Q: The target is a bacterial DUF433 domain-containing protein: MPPKRIVSRPDVMFGKPCFEGTRIPVDLVVEAIAAGEPVEQVLRAYPRLTAADVRVALLYAAEAVRLEVSHPLAGL

The starting binder is an antibody Fv: VH: EVQLVESGGGLVQPGGSLRLSCAASGFTFSRSLLHWVRQAPGKGLEWVASIFIKKSITYYADSVKGRFTISADTSKNTAYLQMNSLRAEDTAVYYCARSSESSSSRRFFSFAYWGQGTLVTVSS VL: DIQMTQSPSSLSASVGDRVTITCRASQSVEAVYAWYQQKPGKAPKLLIYSASNLASGVPSRFSGSRSGTDFTLTISSLQPEDFATYYCQQFDLDEEPWTFGQGTKVEIK

Predicted complex (target, then binder):
């Protein structure tokens, strides 16, 4: 299956980036992985997602970091 | 410190109207997601309505759609619940609540801050 | 309709006991979960957000977990101040924004 695109729509989840065709915010998935949750556990929580979708969420976060103007870490 | 203070509760007859207020302080009101949650005497919690103030996006429980309106006035840092066509089953303590942080979905959907509640009694 | 069922509806336990409260969704849903504590005459207090994350200032004896459509609140060693009613909460990503379980009353023997 092709991975889902990530879209932000004003009428979906308060405008948060979500997996297209769902109302699943991408940051929920990214934060779960960052907290050490295994991918299999994330997929049980969000059955409409595939392992490819989790990878796309991580790539989305990585691209956001690459496009960011360099700053000291927030909250230091 | 975050504070939410509800007011406007009281006794009202069936079919009547009442407006509740939630005065807010200690956080950026205009960027907040605020909620009304009610609890009938001796019963559990029931979510009623929410407003994302920045975008004026509102949500309602099916039990109150068409009868209740949530709104906010950023100049007064106050949210409101206009309750029309009141019924006996609307009798409850009404709490104002706030999500902890709008930028993190893990925290956005939980209610981290609560007021003390205001009692609404609907009886003839 | 998605329903949230808590079990047990009430329990009595001794100080030091391990207490587990279970909340079950009537169907498998994509959702975010939380737990609240409410003492008589007081507003609810957030304990757990996003199924397993401890809210600020909450003692580490509280924990949350999820397995399938079941999610649990555990108190590893019950203390006298833990006498309260506990509510689970679900935010359904697709349909109804927020649903609370019916509550579990914890009484200390």
């Amino acid at each position: 299956m092709p991975p889902k695109r990530i879209v932000s729509r004003p009428d979906v989840m308060f405008g948060k980036p979500c997996f297209e065709g769902t109302r699943i915010p991408v940051d929920l998935v990214v934060e779960a992985i960052a907290a050490g949750e295994p991918v299999e556990q994330v997929l049980r929580a969000y059955p409409r997602l595939t392992a490819a979708d989790v990878r796309v969420a991580l790539l989305y976060a990585a691209e956001a970091v690459r496009l960011e103007v360099s700053h000291p870490l927030a909250g230091l | 410190e975050v504070q939410l203070v509800e007011s406007g509760g009281g006794l009202v007859q069936p079919g009547g109207s009442l407006r509740l207020s939630c005065a807010a302080s200690g956080f950026t009101f205009s960027r907040s997601l605020l909620h009304w949650v009610r609890q009938a005497p001796g019963k559990g919690l029931e979510w009623v309505a929410s407003i994302f103030i920045k975008k004026s996006i509102t949500y309602y429980a099916d039990s109150v759609k068409g009868r209740f309106t949530i709104s906010a006035d950023t100049s007064k840092n106050t949210a409101y619940l206009q309750m029309n066509s009141l019924r006996a089953e609307d009798t409850a303590v009404y709490y104002c609540a706030r999500s902890s942080e709008s930028s993190s979905s893990r925290r956005f959907f939980s209610f981290a801050y609560w007021g003390q509640g205001t009692l609404v009694t609907v009886s003839s | 309709d998605i329903q949230m069922t808590q079990s047990p509806s009430s329990l009595s336990a001794s100080v030091g006991d391990r207490v587990t409260i279970t909340c079950r969704a009537s169907q498998s849903v994509e959702a975010v979960y939380a737990w609240y504590q409410q003492k008589p005459g007081k507003a609810p207090k957030l304990l757990i957000y996003s199924a397993s994350n401890l809210a600020s200032g909450v003692p580490s004896r509280f924990s949350g977990s999820r397995s399938g459509t079941d999610f649990t609140l555990t108190i590893s060693s019950l203390q006298p101040e833990d006498f309260a009613t506990y509510y689970c909460q679900q935010f359904d990503l697709d349909e109804e924004p927020w649903t609370f379980g019916q509550g579990t009353k914890v009484e200390i023997k």

Where do they meet?

A: Every structure and outcome here is a computed prediction, untested by experiment. Numbering is sequential along each chain; binder residues are marked heavy or light, and unmarked ones are the target's.

A target loop presents Met13 and Phe14 to an aromatic cluster of heavy Phe52, Tyr59, Phe108 and Phe109 and light Phe91. CDR-H3 also meets the helix bearing Asp27, Leu28 and Glu31. Light Leu93 rests against Met13, Ile24, Pro25, Leu28 and Tyr46, while light Glu30 and light Asp94 form salt bridges with Arg48.

Q: How would light S28E + D94N change the interaction with the target?

A: It likely wouldn't change it, by prediction. Light position 28 in CDR-L1 only grazes the target with either side chain. In CDR-L3, light Asn94 trades the salt bridge to Arg48 for a hydrogen bond. The start remains the parent sequence, the design each candidate is built on and compared with.

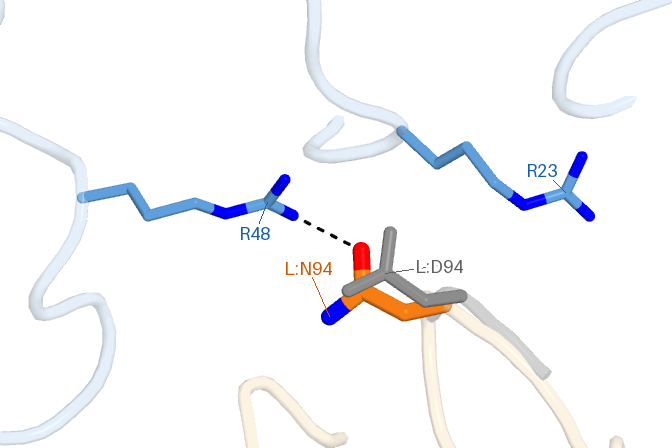
Light D94N is shown with target Arg23 and Arg48, the old side chain in gray, the new in orange and target residues in blue. Dashes in these pictures mark polar contacts in a single prediction; the text counts only contacts that most of the models share.

Q: Is the effect of heavy S103T on affinity positive, negative, or null?

A: Null, as predicted values go. Heavy Ser103 in CDR-H3 brushes Lys16 and Asp27. Threonine hydrogen-bonds to Lys16 through its backbone, with no evident benefit, and is not kept.

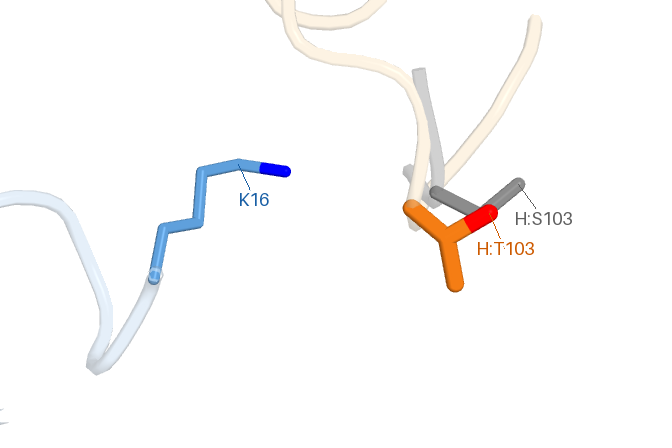
Heavy S103T is shown beside target Lys16.

Q: Does heavy Y59F + S104R make the antibody bind better?

A: No, it is predicted to bind worse. Heavy position 59 in CDR-H2 still touches Phe14 without its hydroxyl. Heavy Arg104 gives up serine's hydrogen bond to Glu31 and only skims Lys16 and Asp27, while heavy Ser105 loses Pro25. The long, charged side chain may unsettle the loop, but the swaps aren't separated. Both are dropped.

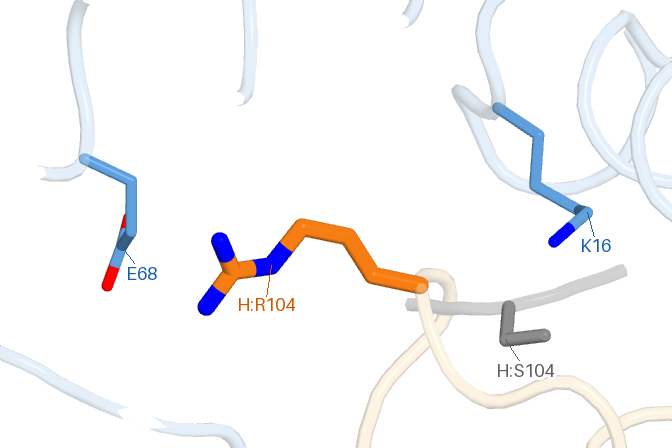
Heavy S104R is shown with target Lys16 and Glu68, the old binder laid onto the new pose.

Q: How much affinity does heavy S102W + light L93Y retain relative to the parent sequence?

A: It is predicted to retain less. Heavy Ser102 scarcely reaches Lys16, whereas light Leu93 sits in a hydrophobic patch and bonds to Arg23 through its backbone. Tyrosine might crowd that patch, but this candidate can't be placed reliably on the target, so its contacts are unknown. The parent sequence stays.

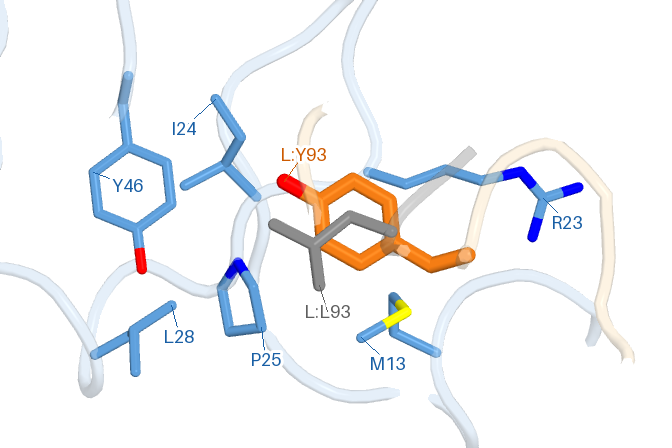
Light L93Y is shown with target Met13, Arg23, Ile24, Pro25, Leu28 and Tyr46.

Q: How would heavy S102Y + light N53Y change the interaction?

A: It is expected to strengthen it. Heavy Tyr102 lies against Phe14 and Lys16 and hydrogen-bonds to their backbones, well beyond serine's reach. In CDR-L2, light Asn53 has no stable contact, but tyrosine meets Ala35 and hydrogen-bonds to Glu37. Heavy Ser105 also gains a bond to Lys16. Each tyrosine offers a ring for packing and a hydroxyl for bonding, so either could be responsible. Both enter the parent sequence.

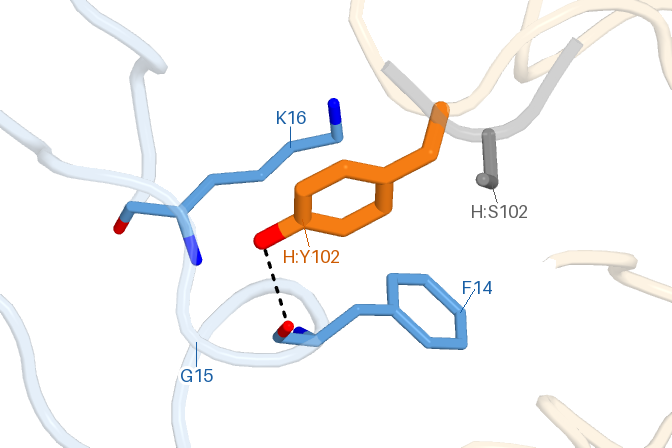
Heavy S102Y is shown with target Phe14, Gly15 and Lys16.

Q: Is the effect of heavy S105A + R106L positive, negative, or null?

A: Positive for predicted affinity. Heavy Ser105 hydrogen-bonds to Lys16 and Asp27; alanine instead nestles against Asp27, Leu28 and Glu31. Heavy Leu106 gives up arginine's salt bridge to Glu31 and lies along Glu31 and Ala32. Both new residues bond to Glu31 through their backbones. A closer fit to the helix may outweigh the losses, which include some heavy Tyr102 contacts. Both swaps carry forward.

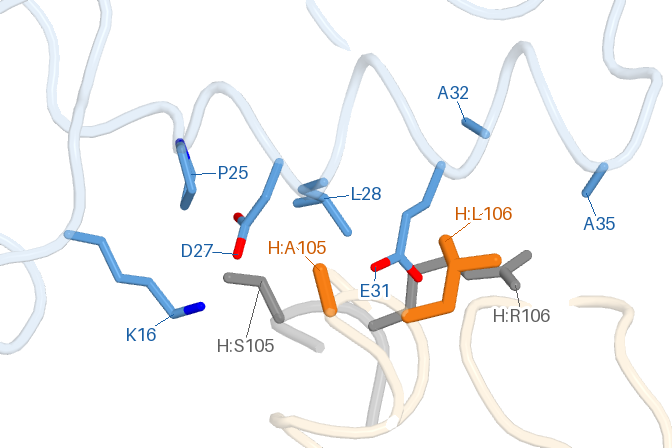
Heavy S105A + R106L is shown with target residues including Asp27, Leu28, Glu31 and Ala32.

Q: Does heavy R31S + I57L improve binding?

A: Yes, predicted binding goes up. Heavy position 31 in CDR-H1 makes no lasting contact either way, and heavy position 57 in CDR-H2 touches Phe14 before and after. Heavy Phe109 picks up Phe14, while light Val32 loses Leu28. Packing around Phe14 may improve, though neither swap can be credited alone. Both are kept.

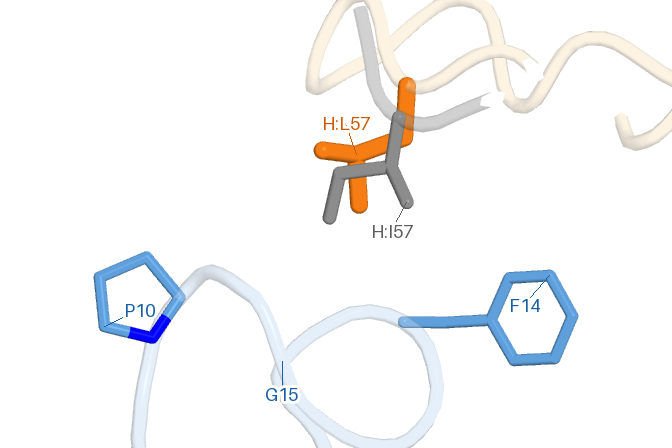
Heavy I57L is shown with target Pro10, Phe14 and Gly15.

Q: Does heavy S103N + F108Q hold more or less affinity than the parent sequence?

A: Far less, in the prediction. Heavy position 103 stays at the fringe of Glu31. Heavy Phe108 lies against Phe14 and Lys16; glutamine still touches the former and hydrogen-bonds to the latter. Heavy Lys55 gains a bond to the Phe14 backbone, but heavy Phe109 and light Phe91 lose Phe14, and light Leu93 loses Pro25. Removing the ring probably loosens the hydrophobic cluster. Neither swap is kept.

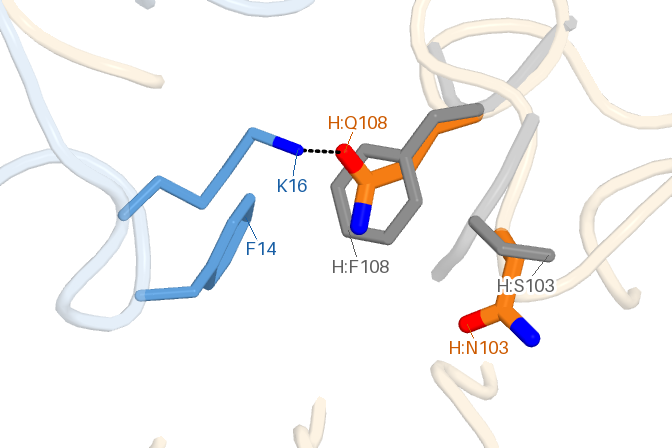
Heavy S103N + F108Q is shown with target Phe14 and Lys16.

Q: What would light D94E + E96M do to the interaction?

A: It is predicted to weaken it. Light Glu94 preserves the Arg48 salt bridge and adds hydrogen bonds to Arg23. Light Met96 reaches Met13 and Phe14 but gives up glutamate's salt bridge with Arg23. That charge pair may be worth more than the added contacts, although the swaps come together. The parent sequence stands.

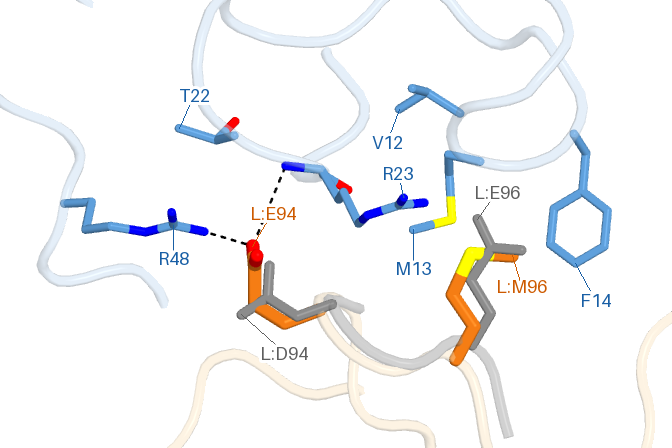
Light D94E + E96M is shown with target residues including Met13, Phe14, Arg23 and Arg48.

Q: Is light P97V positive, negative, or null for affinity?

A: Positive, as modelled. Neither residue at this CDR-L3 position holds a contact with the target, and light Leu93 loses its backbone bond to Arg23, so the contacts don't explain the gain. Replacing proline may let the loop settle differently. The swap joins the parent sequence.

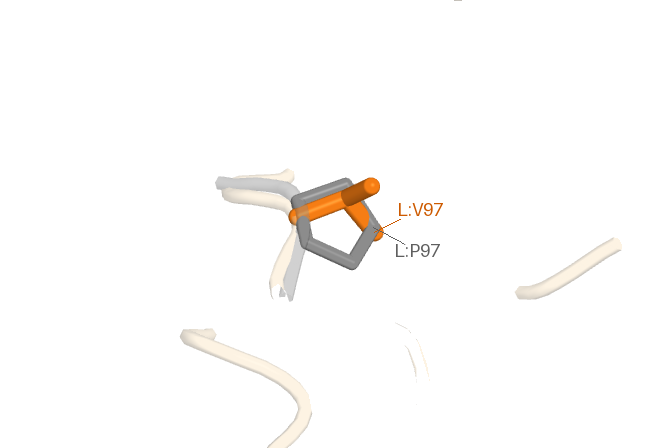
Light P97V is shown with no target residue close enough to draw.

Q: Does light A31W make it bind better?

A: No, computed binding is worse. Light Ala31 in CDR-L1 just brushes Tyr46, and tryptophan finds no steady partner. The contacts say little more; the large ring may disturb neighboring light Glu30, which holds Arg48. Alanine stays.

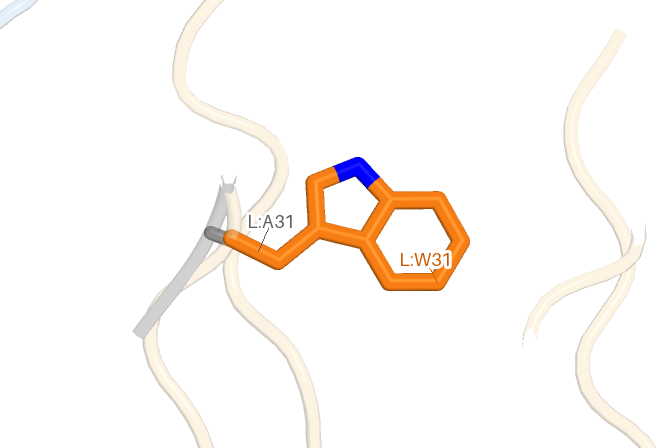
Light A31W is shown with no target residue near enough to include.

Q: How much affinity does heavy F108M retain compared with the parent sequence?

A: It is expected to retain less. Methionine touches Phe14 and Lys16 just as phenylalanine does, but packing is lost between heavy Ala105 and Glu31, heavy Phe109 and Leu28, and light Trp98 and Phe14. Heavy Ala105 does gain a backbone bond to Asp27. This lone swap suggests that a rigid ring supports its neighbors better than a flexible hydrophobic chain. Phenylalanine stays.

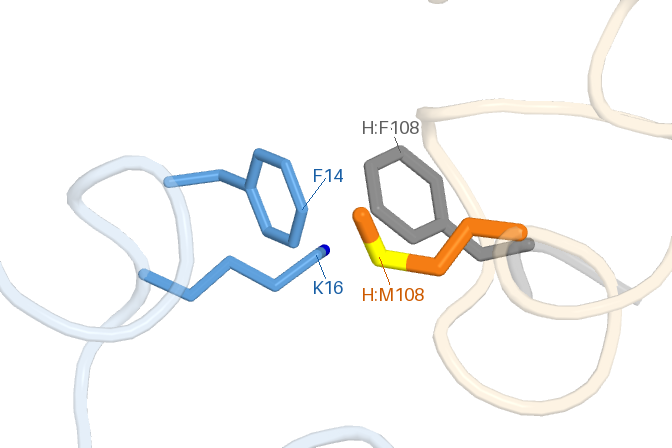
Heavy F108M is shown with target Phe14 and Lys16.

Q: How would heavy L57S + S104N change the interaction?

A: The prediction shows little change. Heavy Ser57 lets go of Phe14, as does light Trp98, and heavy Asn104 loses serine's bond to Glu31. Meanwhile heavy Tyr102 regains packing with Phe14 and hydrogen bonds with Lys16, which may compensate. The candidate is not adopted.

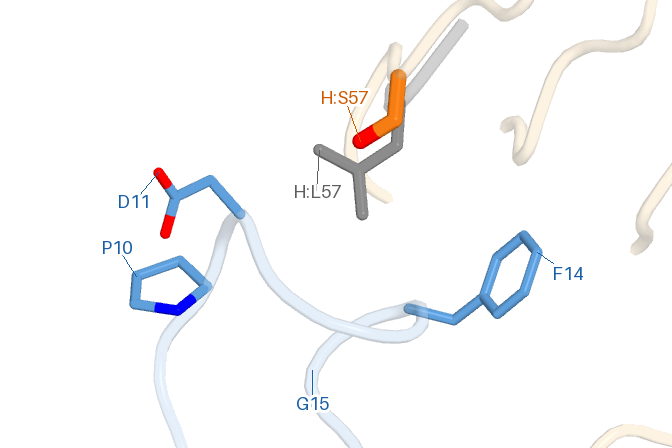
Heavy L57S is shown with target Pro10, Asp11, Phe14 and Gly15.

Q: Is the effect of light Y53F + L93E positive, negative, or null?

A: Strongly negative for predicted affinity. Without the hydroxyl, light Phe53 keeps Ala35 but loses Glu37. Light Glu93 keeps Met13 and hydrogen-bonds to Tyr46, yet loses leucine's contacts with Ile24 and Pro25. Putting a charge in a hydrophobic patch is probably costly, though both swaps may contribute. Both are dropped.

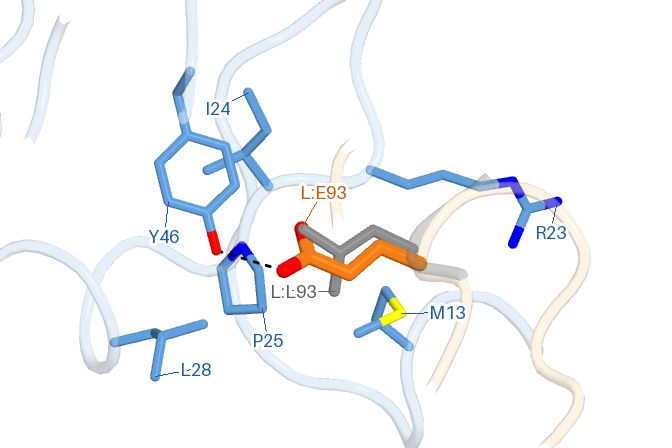
Light L93E is shown with target residues including Met13, Ile24, Pro25 and Tyr46.

Q: Does heavy F109W + light L93I improve binding?

A: No, it is predicted to bind far worse. Heavy Trp109 keeps Met13 and Phe14 but exchanges Leu28 for Lys16 and Pro25. Light Ile93 loses Pro25 and touches Arg23 instead. Both remain hydrophobic, so shape is the likely problem: a larger ring and a chain branched nearer the backbone may fit poorly around Met13. The parent sequence is unchanged.

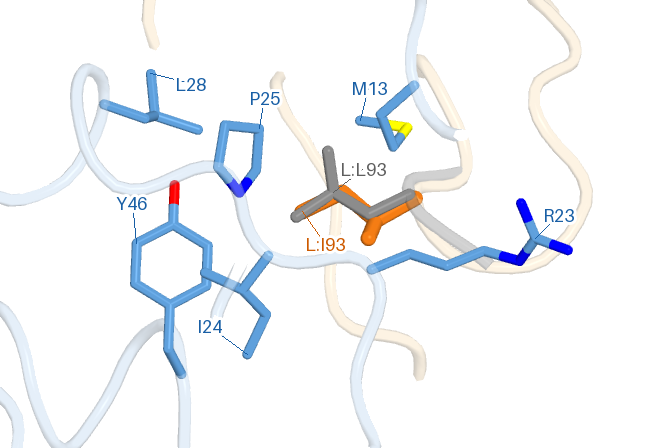
Light L93I is shown with target residues including Met13, Arg23, Ile24, Pro25 and Tyr46.

Q: Does heavy S104R + F109R hold more or less affinity than the parent sequence?

A: Much less, as computed. Heavy Arg104 again loses the Glu31 bond. Where heavy Phe109 presses against Met13, Phe14 and Leu28, arginine makes only glancing contacts. A positive charge seems ill suited to this greasy surface near Lys16, although its share of the loss isn't isolated. Neither swap carries forward.

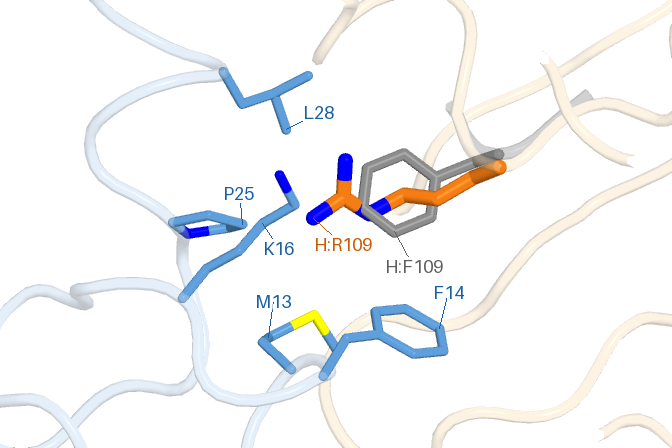
Heavy F109R is shown with target Met13, Phe14, Lys16, Pro25 and Leu28.

Q: How would heavy Y59R alter the interaction?

A: It is expected to leave it about the same. Arginine keeps tyrosine's contact with Phe14 and adds a hydrogen bond to the Asp11 backbone, but comes near the like-charged Arg23. Heavy Phe109 loses Phe14 and Leu28, and light Arg66 loses Ala45. Gains and losses may cancel, and tyrosine stays.

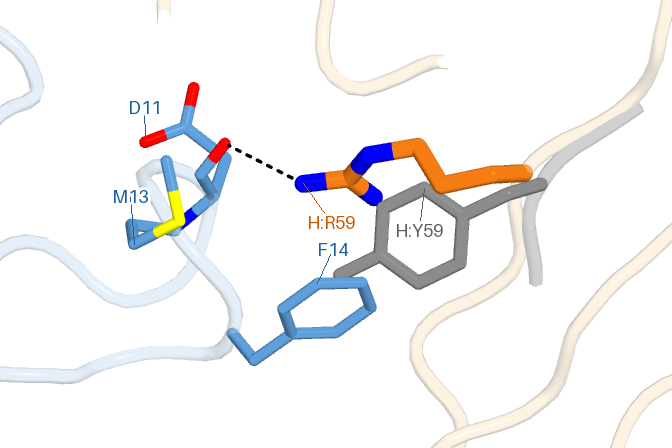
Heavy Y59R is shown with target Asp11, Met13 and Phe14.

Q: Is heavy L57F + S104L positive, negative, or null for affinity?

A: Null, in the prediction. Heavy Phe57 shifts from Phe14 to Pro10 and Asp11, heavy Leu104 cannot make serine's bond to Glu31, and light Trp98 loses Phe14. Heavy Tyr102 again gains contacts with Phe14 and Lys16, perhaps offsetting this. The parent sequence stays.

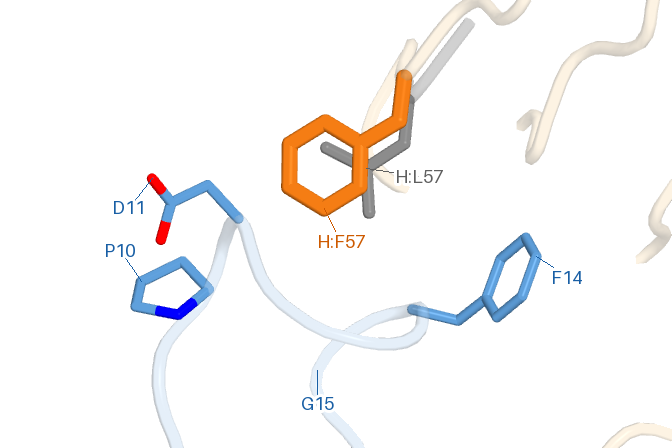
Heavy L57F is shown with target Pro10, Asp11, Phe14 and Gly15.

Q: Which design comes out best overall?

A: The one carrying heavy R31S + I57L + S102Y + S105A + R106L and light N53Y + P97V. It is predicted to bind far better than the start, with a confidently modelled interface. Its sequence is: VH: EVQLVESGGGLVQPGGSLRLSCAASGFTFSSSLLHWVRQAPGKGLEWVASIFIKKSLTYYADSVKGRFTISADTSKNTAYLQMNSLRAEDTAVYYCARSSEYSSALRFFSFAYWGQGTLVTVSS VL: DIQMTQSPSSLSASVGDRVTITCRASQSVEAVYAWYQQKPGKAPKLLIYSASYLASGVPSRFSGSRSGTDFTLTISSLQPEDFATYYCQQFDLDEEVWTFGQGTKVEIK

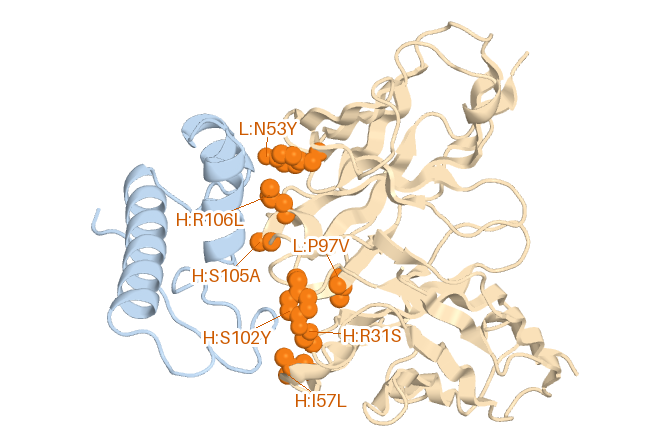
The whole final complex is shown with the target pale blue, the binder pale orange and side chains that differ from the start as orange spheres.

Q: What does this target want from a binder?

A: The predictions favor a hydrophobic, largely aromatic enclosure for Phe14 and neighboring Met13, built from heavy Leu33, Phe52, Leu57, Tyr59, Phe108 and Phe109 with light Phe91 and Trp98. The case for phenylalanine is clearest at heavy 108. Heavy Phe109 and light Leu93 also look worth preserving, though they are only ever replaced alongside another swap.

Around that core, the predictions favor acidic light Glu30, Asp94 and Glu96 facing the target's Arg48 and Arg23. Two pairs of swaps help: alanine and leucine at heavy 105 and 106 against the helix, and tyrosines at heavy 102 and light 53. Valine at light 97 helps without any steady contact, while heavy 57, 59, 103 and 104 tolerate some variety.

They disfavor charged or reshaped side chains in the core, tryptophan at light 31, and trades that add a hydrogen bond at the expense of the packing made by heavy Phe108 or light Leu93.